# Tracing mutations at a nanobody interface

The target is Tctex1 domain-containing protein 2, from Oomycota.

Target sequence: MVAPSSLEDMTGIRLHPRLKPTTTKMKHILSQVLQEKLEKNVYQADKSAALTKELTDAIKMQLKAGNYPRFKYIVQVVLGEQRGEGVRMGCRCLWDAGIDCYASETFVNDSLFCVAVAYAVYLY

Starting nanobody, numbered sequentially along the chain: QVQLVESGGGLVQAGGSLRLSCAASESTLVPLLMGWFRQAPGPEREFVATIDWDSGRQYYRNSVKGRFTISRDNAKNTVYLQMNNMKPEDTAVYYCAALYLDLGRSPSFEFYWGQGTQVTVSS

The predicted pose of the binder on its target:
């Protein structure tokens, strides 16, 4: 059972989020997922789209596990080969709402580089 | 958009040192990753060293670890590559590269290359 956090929550009127994710916590999640999935990985052009989706999905899942009510997460991943100019982008979304916070993290080895960005958006 | 300008290339004897600089023009884009690639004769550029702009975390190609050091000066939007104990196989055109985040209406990644600076290591 989740107890009300304030009288505003009990009344259904909420002007500003009281609990929200921090950039530090989001960066930790990004770093952990990138390290787990990429540490021993080698760039394979024919599998890069699937790997990008796997990274995006894992990051979204861990961000949602933080259980911040009314936050939506958008994740973008760039995966590229260190030998050449190939780049793959995992997700790109249009939106009008302001970003409440974002975090980014990188991973690099001899074969590939990856940048992941997570955005937290409060839904009023 | 962003322009990257390399400097510091030249001729050096084996065992010597050079320091490359790459200045990025000011922009509203958010820098994510900046670093160096190199191209010997042939079509492909290879990774040398990269720095995460926010954290300052450094990454190196294995063949240059312990010899090259990447660093940044955030106030000058500049990344440096200190190359020590240089070897003939380090001879290449060195390119600055940077990845930015555009936080406009549709956030996107922007990738930029410099024009390159020649580094030649003689025996």
């Amino acid at each position: 059972m989740v107890a009300p956090s304030s009288l505003e929550d009990m009344t259904g009127i909420r002007l500003h989020p009281r609990l929200k994710p921090t950039t530090t916590k989001m960066k930790h999640i990004l770093s952990q997922v990138l390290q787990e999935k990429l540490e021993k990985n080698v760039y394979q052009a024919d599998k890069s789209a699937a790997l990008t989706k796997e990274l995006t999905d894992a990051i979204k899942m861990q961000l949602k596990a933080g259980n911040y009510p009314r936050f939506k997460y958008i994740v973008q991943v760039v995966l590229g080969e260190q030998r050449g100019e190939g780049v793959r982008m995992g997700c790109r979304c249009l939106w009008d709402a302001g970003i409440d916070c974002y975090a980014s993290e990188t991973f690099v080895n001899d074969s590939l580089f990856c940048v992941a960005v997570a955005y937290a958006v409060y839904l009023y | 958009q962003v322009q990257l300008v390399e400097s510091g290339g030249g001729l050096v004897q084996a065992g010597g040192s050079l320091r490359l600089s790459c200045a990025a023009s000011e922009s509203t884009l958010v820098p994510l990753l900046m670093g160096w690639f190199r191209q010997a004769p042939g079509p492909e550029r290879e990774f040398v060293a990269t720095i995460d702009w926010d954290s300052g975390r450094q990454y190196y190609r294995n063949s240059v670890k312990g010899r090259f050091t990447i660093s940044r000066d955030n106030a000058k939007n500049t990344v440096y590559l200190q190359m020590n104990n240089m070897k003939p196989e380090d001879t290449a055109v060195y390119y600055c590269a940077a990845l930015y985040l555009d936080l406009g209406r549709s956030p996107s990644f922007e990738f930029y290359w410099g024009q390159g600076t020649q580094v030649t290591v003689s025996s």

All structures and binding effects described here are computed predictions, and none has been measured.

## Leu32Ile + Tyr59Ala + Leu99Phe + Leu101Glu

In the binder's CDR2 loop, Tyr59 hydrogen-bonds to target Thr106 and rests on Val108. Leu32 in CDR1 only grazes the target's sheet, while Leu99 and Leu101 in CDR3 cover target Val115, Val117 and Tyr119.

Predicted affinity decreases, and no reliable binding pose emerges, so the starting design stays. Removing an aromatic ring and placing a charge against a hydrophobic patch are both plausible costs.

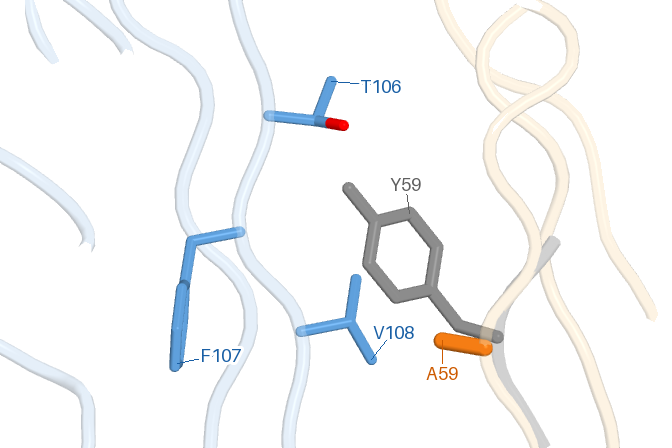
Tyr59Ala is overlaid on the earlier pose, with the old side chain gray, the new one orange, and target Thr106, Phe107 and Val108 blue. Here and below, any dashes link polar atoms that lie close in one sampled model; the text goes by what most predictions agree on, which may be fewer bonds.

## Leu32Phe + Asp54Glu

This candidate enlarges binder Leu32, loosely set against target Ser104, Val115 and Val117, and lengthens binder Asp54, which forms a salt bridge with Lys27 on a target helix.

It is a poorer predicted binder and is dropped. The complex is too uncertain to show why, although both mutations add bulk that may not fit.

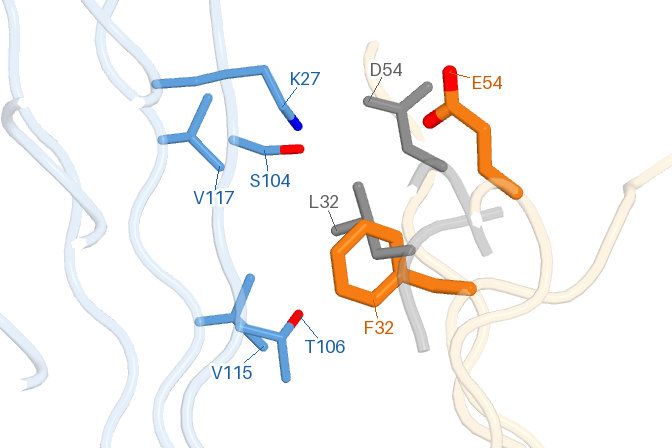
Leu32Phe + Asp54Glu appear with target Lys27, Ser104, Val115 and Val117.

## Leu32Ile + Asp52Asn + Arg57His + Ser106Pro

Binder Asp52 hydrogen-bonds to target Thr106 but lies near another negative charge, target Glu105. Binder Leu32 and Ser106 make only glancing contacts, the latter with target Cys93 and Leu94, and binder Arg57 has no steady partner.

Predicted affinity increases, making this the best design so far. Asn52 keeps the hydrogen bond without the charge, which probably relieves repulsion. Ile32 settles against target Val115, Pro106 against target Trp95, and the unchanged binder Phe111 against target Phe113. His57 stays free, and no single mutation can claim the gain.

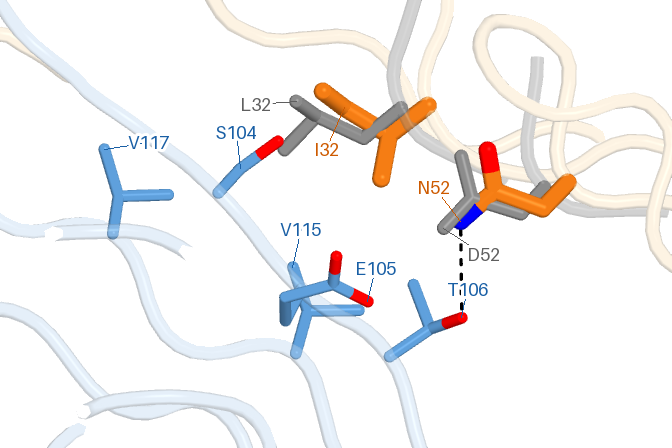
Leu32Ile + Asp52Asn are shown beside target Ser104, Glu105, Thr106 and Val115.

## Ile32Arg + Leu99Ser + Leu101Ser + Pro107Tyr

Binder Ile32 and Leu99 touch target Val115, and binder Leu101 touches target Tyr102 and Val117. Pro107 in CDR3 lies against target Trp95 and Tyr119, with its backbone hydrogen-bonded to target Gln76.

Computed binding goes down, and the set is discarded. In a shifted pose, Tyr107 hydrogen-bonds to target Gln76 and Tyr119 and packs widely, but both serines lose contact and Arg32 hardly reaches the surface. The tyrosine's gains apparently cannot repay the hydrophobic cover lost elsewhere.

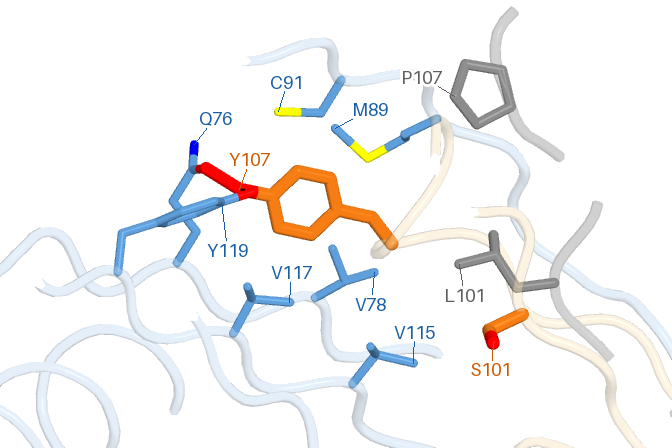
Pro107Tyr + Leu101Ser are shown near target Gln76, Met89, Val117 and Tyr119, with the old binder overlaid on the new pose.

## Pro107His + Phe111Ser

Binder Pro107, beside target Gln76, Trp95 and Tyr119, now becomes histidine. Binder Phe111, which leans on target Val87 and Phe113, shrinks to serine.

The pair is computed to be favorable and is carried forward. His107 forms a backbone-to-backbone hydrogen bond with target Cys91. Ser111 does the same with target Val87, whose backbone also bonds to the serine hydroxyl. This suggests that CDR3 pairs along a target strand much as strands pair in a sheet, outweighing lost contacts with target Gln82 and Val115.

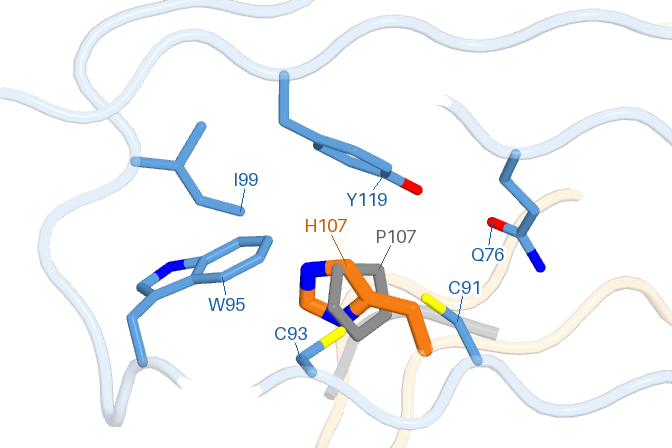
Pro107His sits among target Gln76, Cys91, Trp95, Ile99 and Tyr119.

## Val30Arg + Asp54Glu + Leu99Phe + Ser108Arg

Arginines replace two lightly engaged binder residues, Val30 near target Tyr102 and Ser108 near target Met89 and Gly90. Binder Asp54 pairs with target Lys27, and binder Leu99 now touches target Val87.

Predicted affinity is much lower, so nothing is kept. Glu54 preserves the salt bridge, but the pose moves, Arg30 and Phe99 find no steady partner, and Arg108 only brushes the target. Binder Phe109 leaves target Val117 and the Ser111 hydroxyl loses its bond, suggesting that the added bulk unseats CDR3.

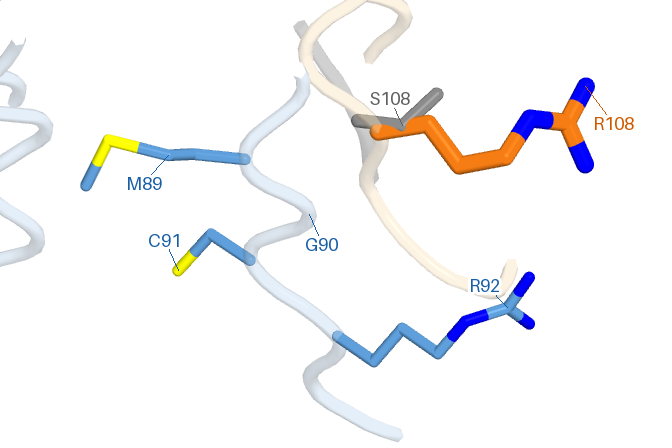
Ser108Arg is drawn with target Met89, Gly90, Cys91 and Arg92.

## Leu33Ile + Tyr59Lys + Leu101Thr + Leu103Phe

Binder Leu33, Leu101 and Leu103 rest on target Thr106, Val117 and Tyr102, respectively. Binder Tyr59 hydrogen-bonds to target Thr106 and covers Phe107 and Val108 on the same strand.

Computed binding goes down sharply, and the candidate is rejected. There is no dependable pose to inspect, but lysine is unlikely to reproduce a tyrosine's flat packing surface, and threonine offers less hydrophobic area than leucine.

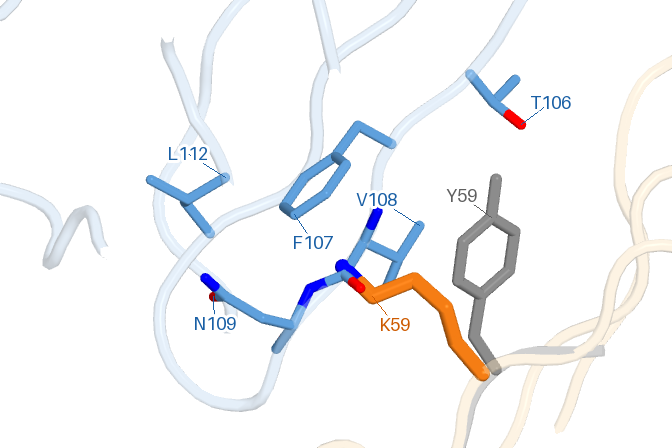
Tyr59Lys is overlaid on the earlier pose beside target Thr106, Phe107 and Val108.

## Val30Ala + Leu103Lys

Both mutations face target Tyr102, which binder Val30 skims and binder Leu103 packs against.

Predicted affinity decreases, and neither is retained. Lys103 still touches the tyrosine and even adds a hydrogen bond, while Ala30 loses contact. The new bond may not cover the cost of drawing a charged group out of water, or the smaller alanine may be responsible.

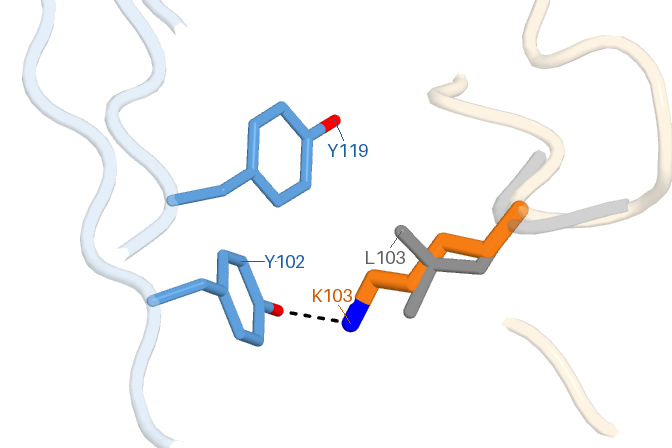
Leu103Lys appears next to target Tyr102 and Tyr119.

## Tyr59Trp + Arg105Asn + Phe109His

Binder Phe109 sits among target Val78, Met89, Val115 and Val117, and pairs its backbone with that of Met89. Binder Tyr59 spans target Thr106 to Val108, while binder Arg105 just reaches target Asp96.

This is a far poorer predicted binder, with no trustworthy pose, and it is set aside. Polar histidine probably suits the hydrophobic patch badly, though tryptophan also removes the hydroxyl that Tyr59 uses for hydrogen bonding.

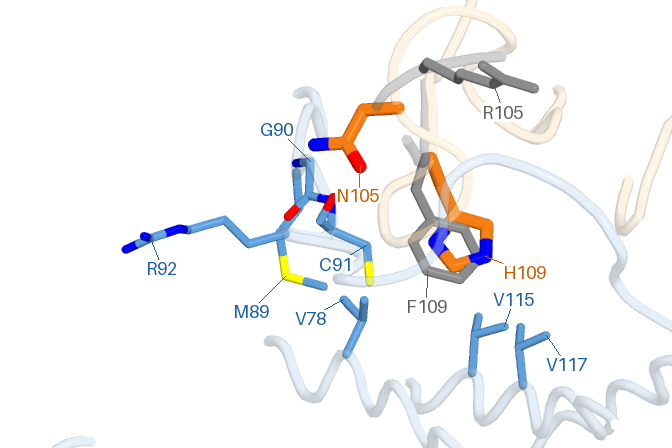
Phe109His + Arg105Asn are overlaid on the earlier pose near target Val78, Met89, Arg92 and Val117.

## Asp54Phe + Leu99Met + Leu103Pro

Binder Asp54 supplies the salt bridge to target Lys27, and binder Leu99 and Leu103 contact target Val87 and Tyr102.

The combination is computed to be strongly unfavorable and is dropped. Its placement is uncertain, but phenylalanine cannot form a salt bridge, and proline may bend CDR3 away from a useful shape.

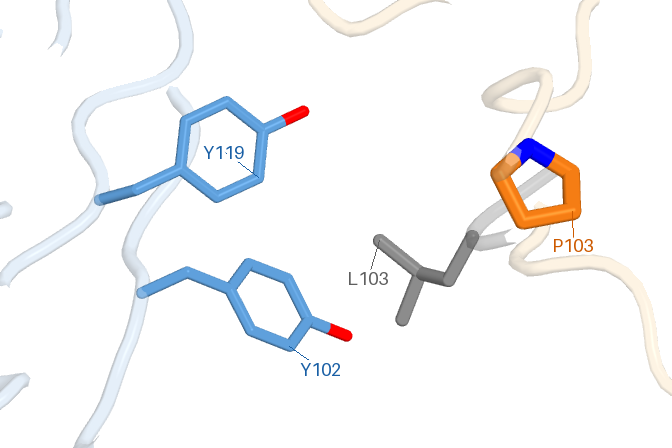
Leu103Pro is overlaid on the earlier pose with target Tyr102 and Tyr119.

## Val30Ile + Leu33Asn + His107Pro

In CDR1, Val30 grazes target Tyr102 and Leu33 lies on target Thr106. Binder His107, backbone-bonded to target Cys91 and touching target Cys93, Ile99 and Tyr119, reverts to proline.

Predicted affinity is higher, and this becomes the best design so far. The longer Ile30 packs against target Tyr102, and Asn33 hydrogen-bonds to target Thr106. Binder Asn52 gains bonds to target Glu105 and the Thr106 backbone, although binder Tyr59 loses its bond to that threonine's side chain and binder Glu44 its salt bridge to target Arg83. A better polar match to this strand may explain the gain. Pro107 keeps the Cys91 bond, so that contact does not require histidine.

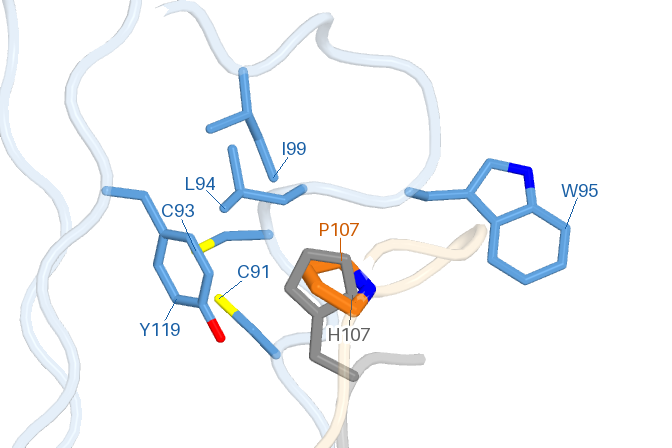
His107Pro is shown with target Cys91, Leu94, Ile99 and Tyr119.

## Ile30Val + His57Arg + Gln58Thr

Binder Ile30 contacts target Tyr102. In CDR2, His57 skims target Ser31 and Gln58 has no lasting contact.

Predicted affinity is essentially unchanged, so the best design so far stands. Val30 still reaches the tyrosine, Arg57 rests on target Gln35, and Thr58 remains unengaged. These positions seem to tolerate modest changes.

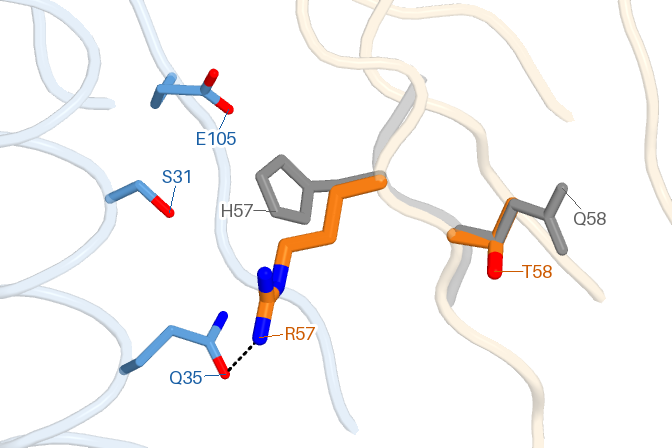
His57Arg + Gln58Thr appear with target Ser31, Gln35 and Glu105.

## Asn52Tyr + Ser55Ile + Pro106Tyr

Binder Asn52 and Ser55 both hydrogen-bond to target Glu105, and Asn52 also bonds to target Thr106. Binder Pro106 lies against target Trp95.

Predicted affinity decreases steeply, and the mutations are discarded. No convincing complex is found, perhaps because bulky replacements crowd out the short polar links made by CDR2.

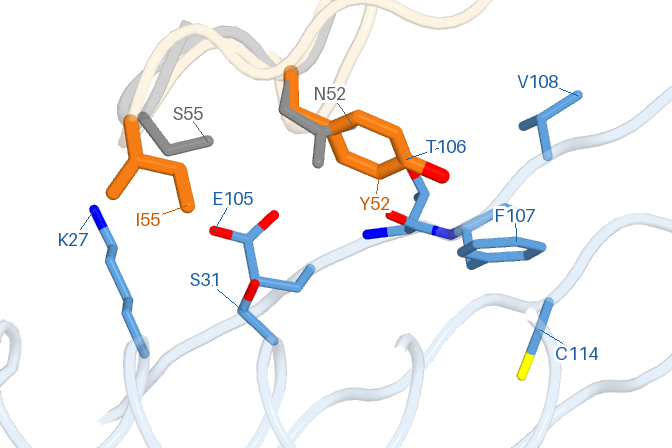
Asn52Tyr + Ser55Ile are overlaid on the earlier pose near target Lys27, Glu105 and Thr106.

## Asn52Thr + Ser55Tyr + Arg105Trp + Ser108Ile

Binder Asn52 and Ser55, the partners of target Glu105, change again. So do binder Arg105, now salt-bridged to target Asp96, and binder Ser108, which brushes target Met89 and Gly90.

Computed binding goes down by a large margin, and none is adopted. Tyr55 meets target Lys27, Trp105 meets target Trp95 and Ile99, and Ile108 meets target Arg88. However, Thr52 scarcely engages, and the replaced residues' hydrogen bonds and salt bridge vanish. New packing appears to be a poor exchange for matched polar contacts here.

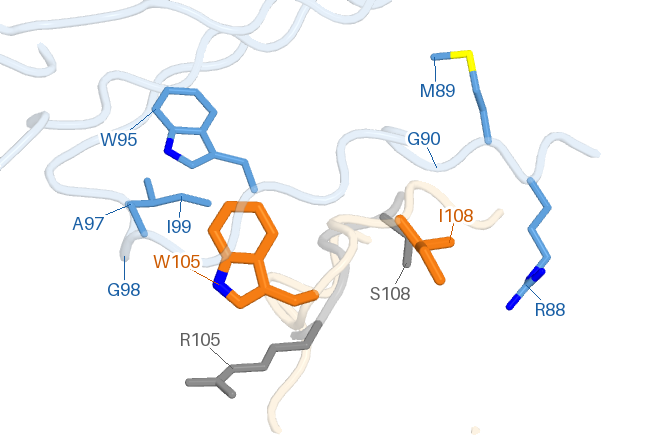
Arg105Trp + Ser108Ile are drawn with target Arg88, Met89, Trp95 and Ile99.

## Ile30Val + Gln58Thr + Glu110Tyr

Binder Glu110 lies along target Arg88 and forms a salt bridge with it. Binder Ile30 touches target Tyr102, and binder Gln58 is free.

Predicted affinity is far lower, and the candidate is rejected. Tyr110 finds no stable partner, Val30 only grazes its tyrosine, and binder Pro106 and Pro107 lose packing. Because Ile30Val + Gln58Thr made little difference alongside His57Arg, the lost salt bridge is the likeliest cause.

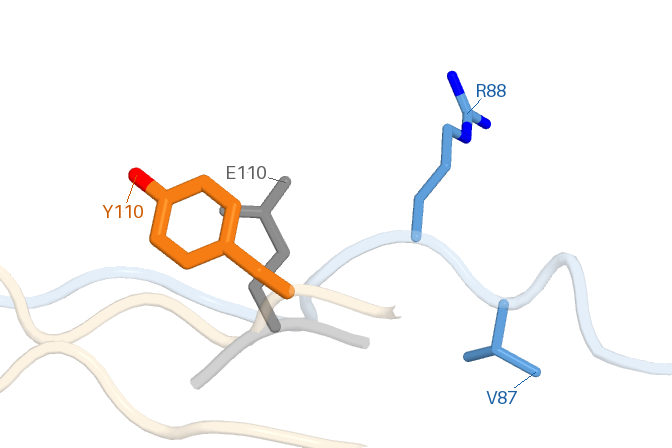
Glu110Tyr is shown beside target Val87 and Arg88.

## Ile32Trp + Asn33Lys + Asp54Asn + Pro106Arg

In CDR1, Ile32 rests on target Ser104 and Asn33 bonds to target Thr106. Binder Asp54 and Pro106 engage target Lys27 and Trp95, respectively.

The result is a much poorer predicted binder that cannot be placed reliably, and it is not kept. Large side chains may not fit between CDR1 and the sheet, and neutral Asn54 gives up the charge pairing.

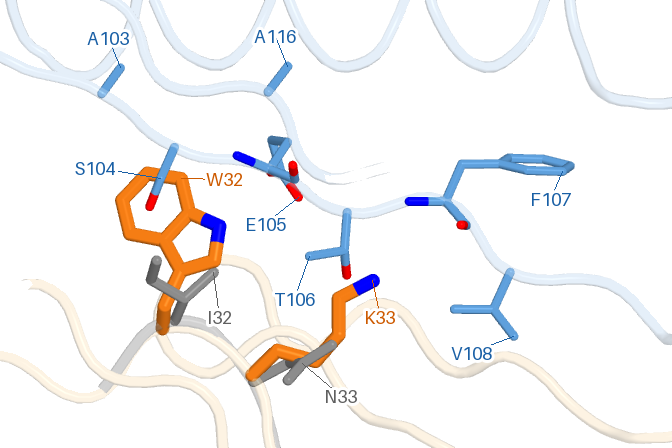
Ile32Trp + Asn33Lys are overlaid on the earlier pose along target Ser104, Glu105 and Thr106.

## Ile32Leu + Leu99Phe + Leu103Met + Glu110Phe

Binder Ile32, Leu99 and Leu103 touch target Ser104, Val115 and Tyr102, respectively, while binder Glu110 pairs with target Arg88.

This set is computed to be highly unfavorable and is dropped. Without a credible pose the cause stays open, but the result fits the earlier losses in candidates containing Leu99Phe or lacking Glu110.

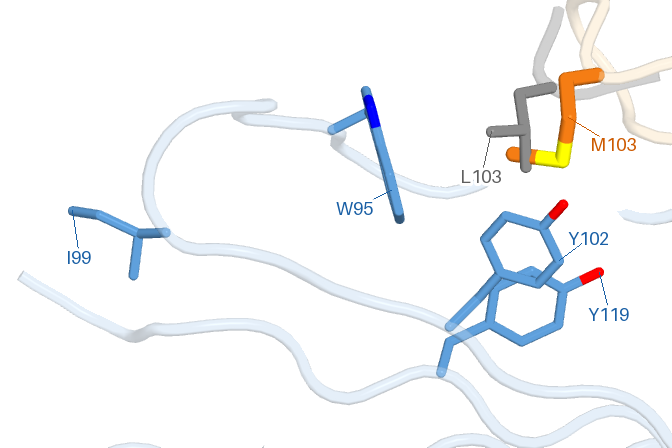
Leu103Met appears with target Trp95, Ile99, Tyr102 and Tyr119.

## The resulting design and what the target wants

The best design overall comes from the Val30Ile + Leu33Asn + His107Pro candidate. Relative to the start it carries Val30Ile + Leu32Ile + Leu33Asn + Asp52Asn + Arg57His + Ser106Pro + Phe111Ser. Its predicted affinity is much higher, and its interface is modelled with confidence.

Final sequence: QVQLVESGGGLVQAGGSLRLSCAASESTLIPINMGWFRQAPGPEREFVATINWDSGHQYYRNSVKGRFTISRDNAKNTVYLQMNNMKPEDTAVYYCAALYLDLGRPPSFESYWGQGTQVTVSS

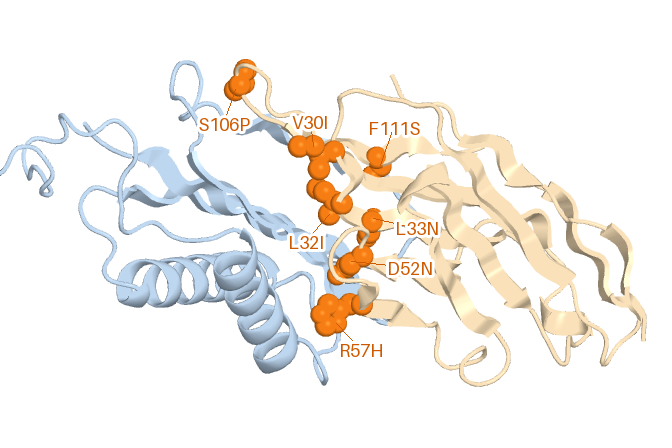
The whole complex shows the target in pale blue and the binder in pale orange, with side chains that differ from the start as orange spheres.

The predictions favor a CDR3 whose backbone pairs with a target strand, with binder Pro107, Phe109 and Ser111 bonded to target Cys91, Met89 and Val87. They also favor hydrophobic cover for the sheet: binder Phe109 and leucines 99, 101 and 103 spread over target Val78, Val115, Val117 and Tyr102, with binder Ile30 and Ile32 alongside and Pro106 on target Trp95.

Around target Glu105 and Thr106, the preference is for small, neutral hydrogen-bonding residues, namely binder Asn33, Asn52 and Ser55, with Tyr59 lying along the strand. Framework Phe47 and Asn62 add contacts but were never varied. Binder Asp54, Arg105 and Glu110 supply charges opposite to target Lys27, Asp96 and Arg88, and the evidence is strongest for Glu110.

Since the mutations come in groups, each rule is an inference. The predictions argue against polar replacements at binder positions 99, 101, 103 and 109, bulky residues at 32, 52, 55 and 108, phenylalanine at 99, replacing Tyr59, and trading a salt bridge for an aromatic ring.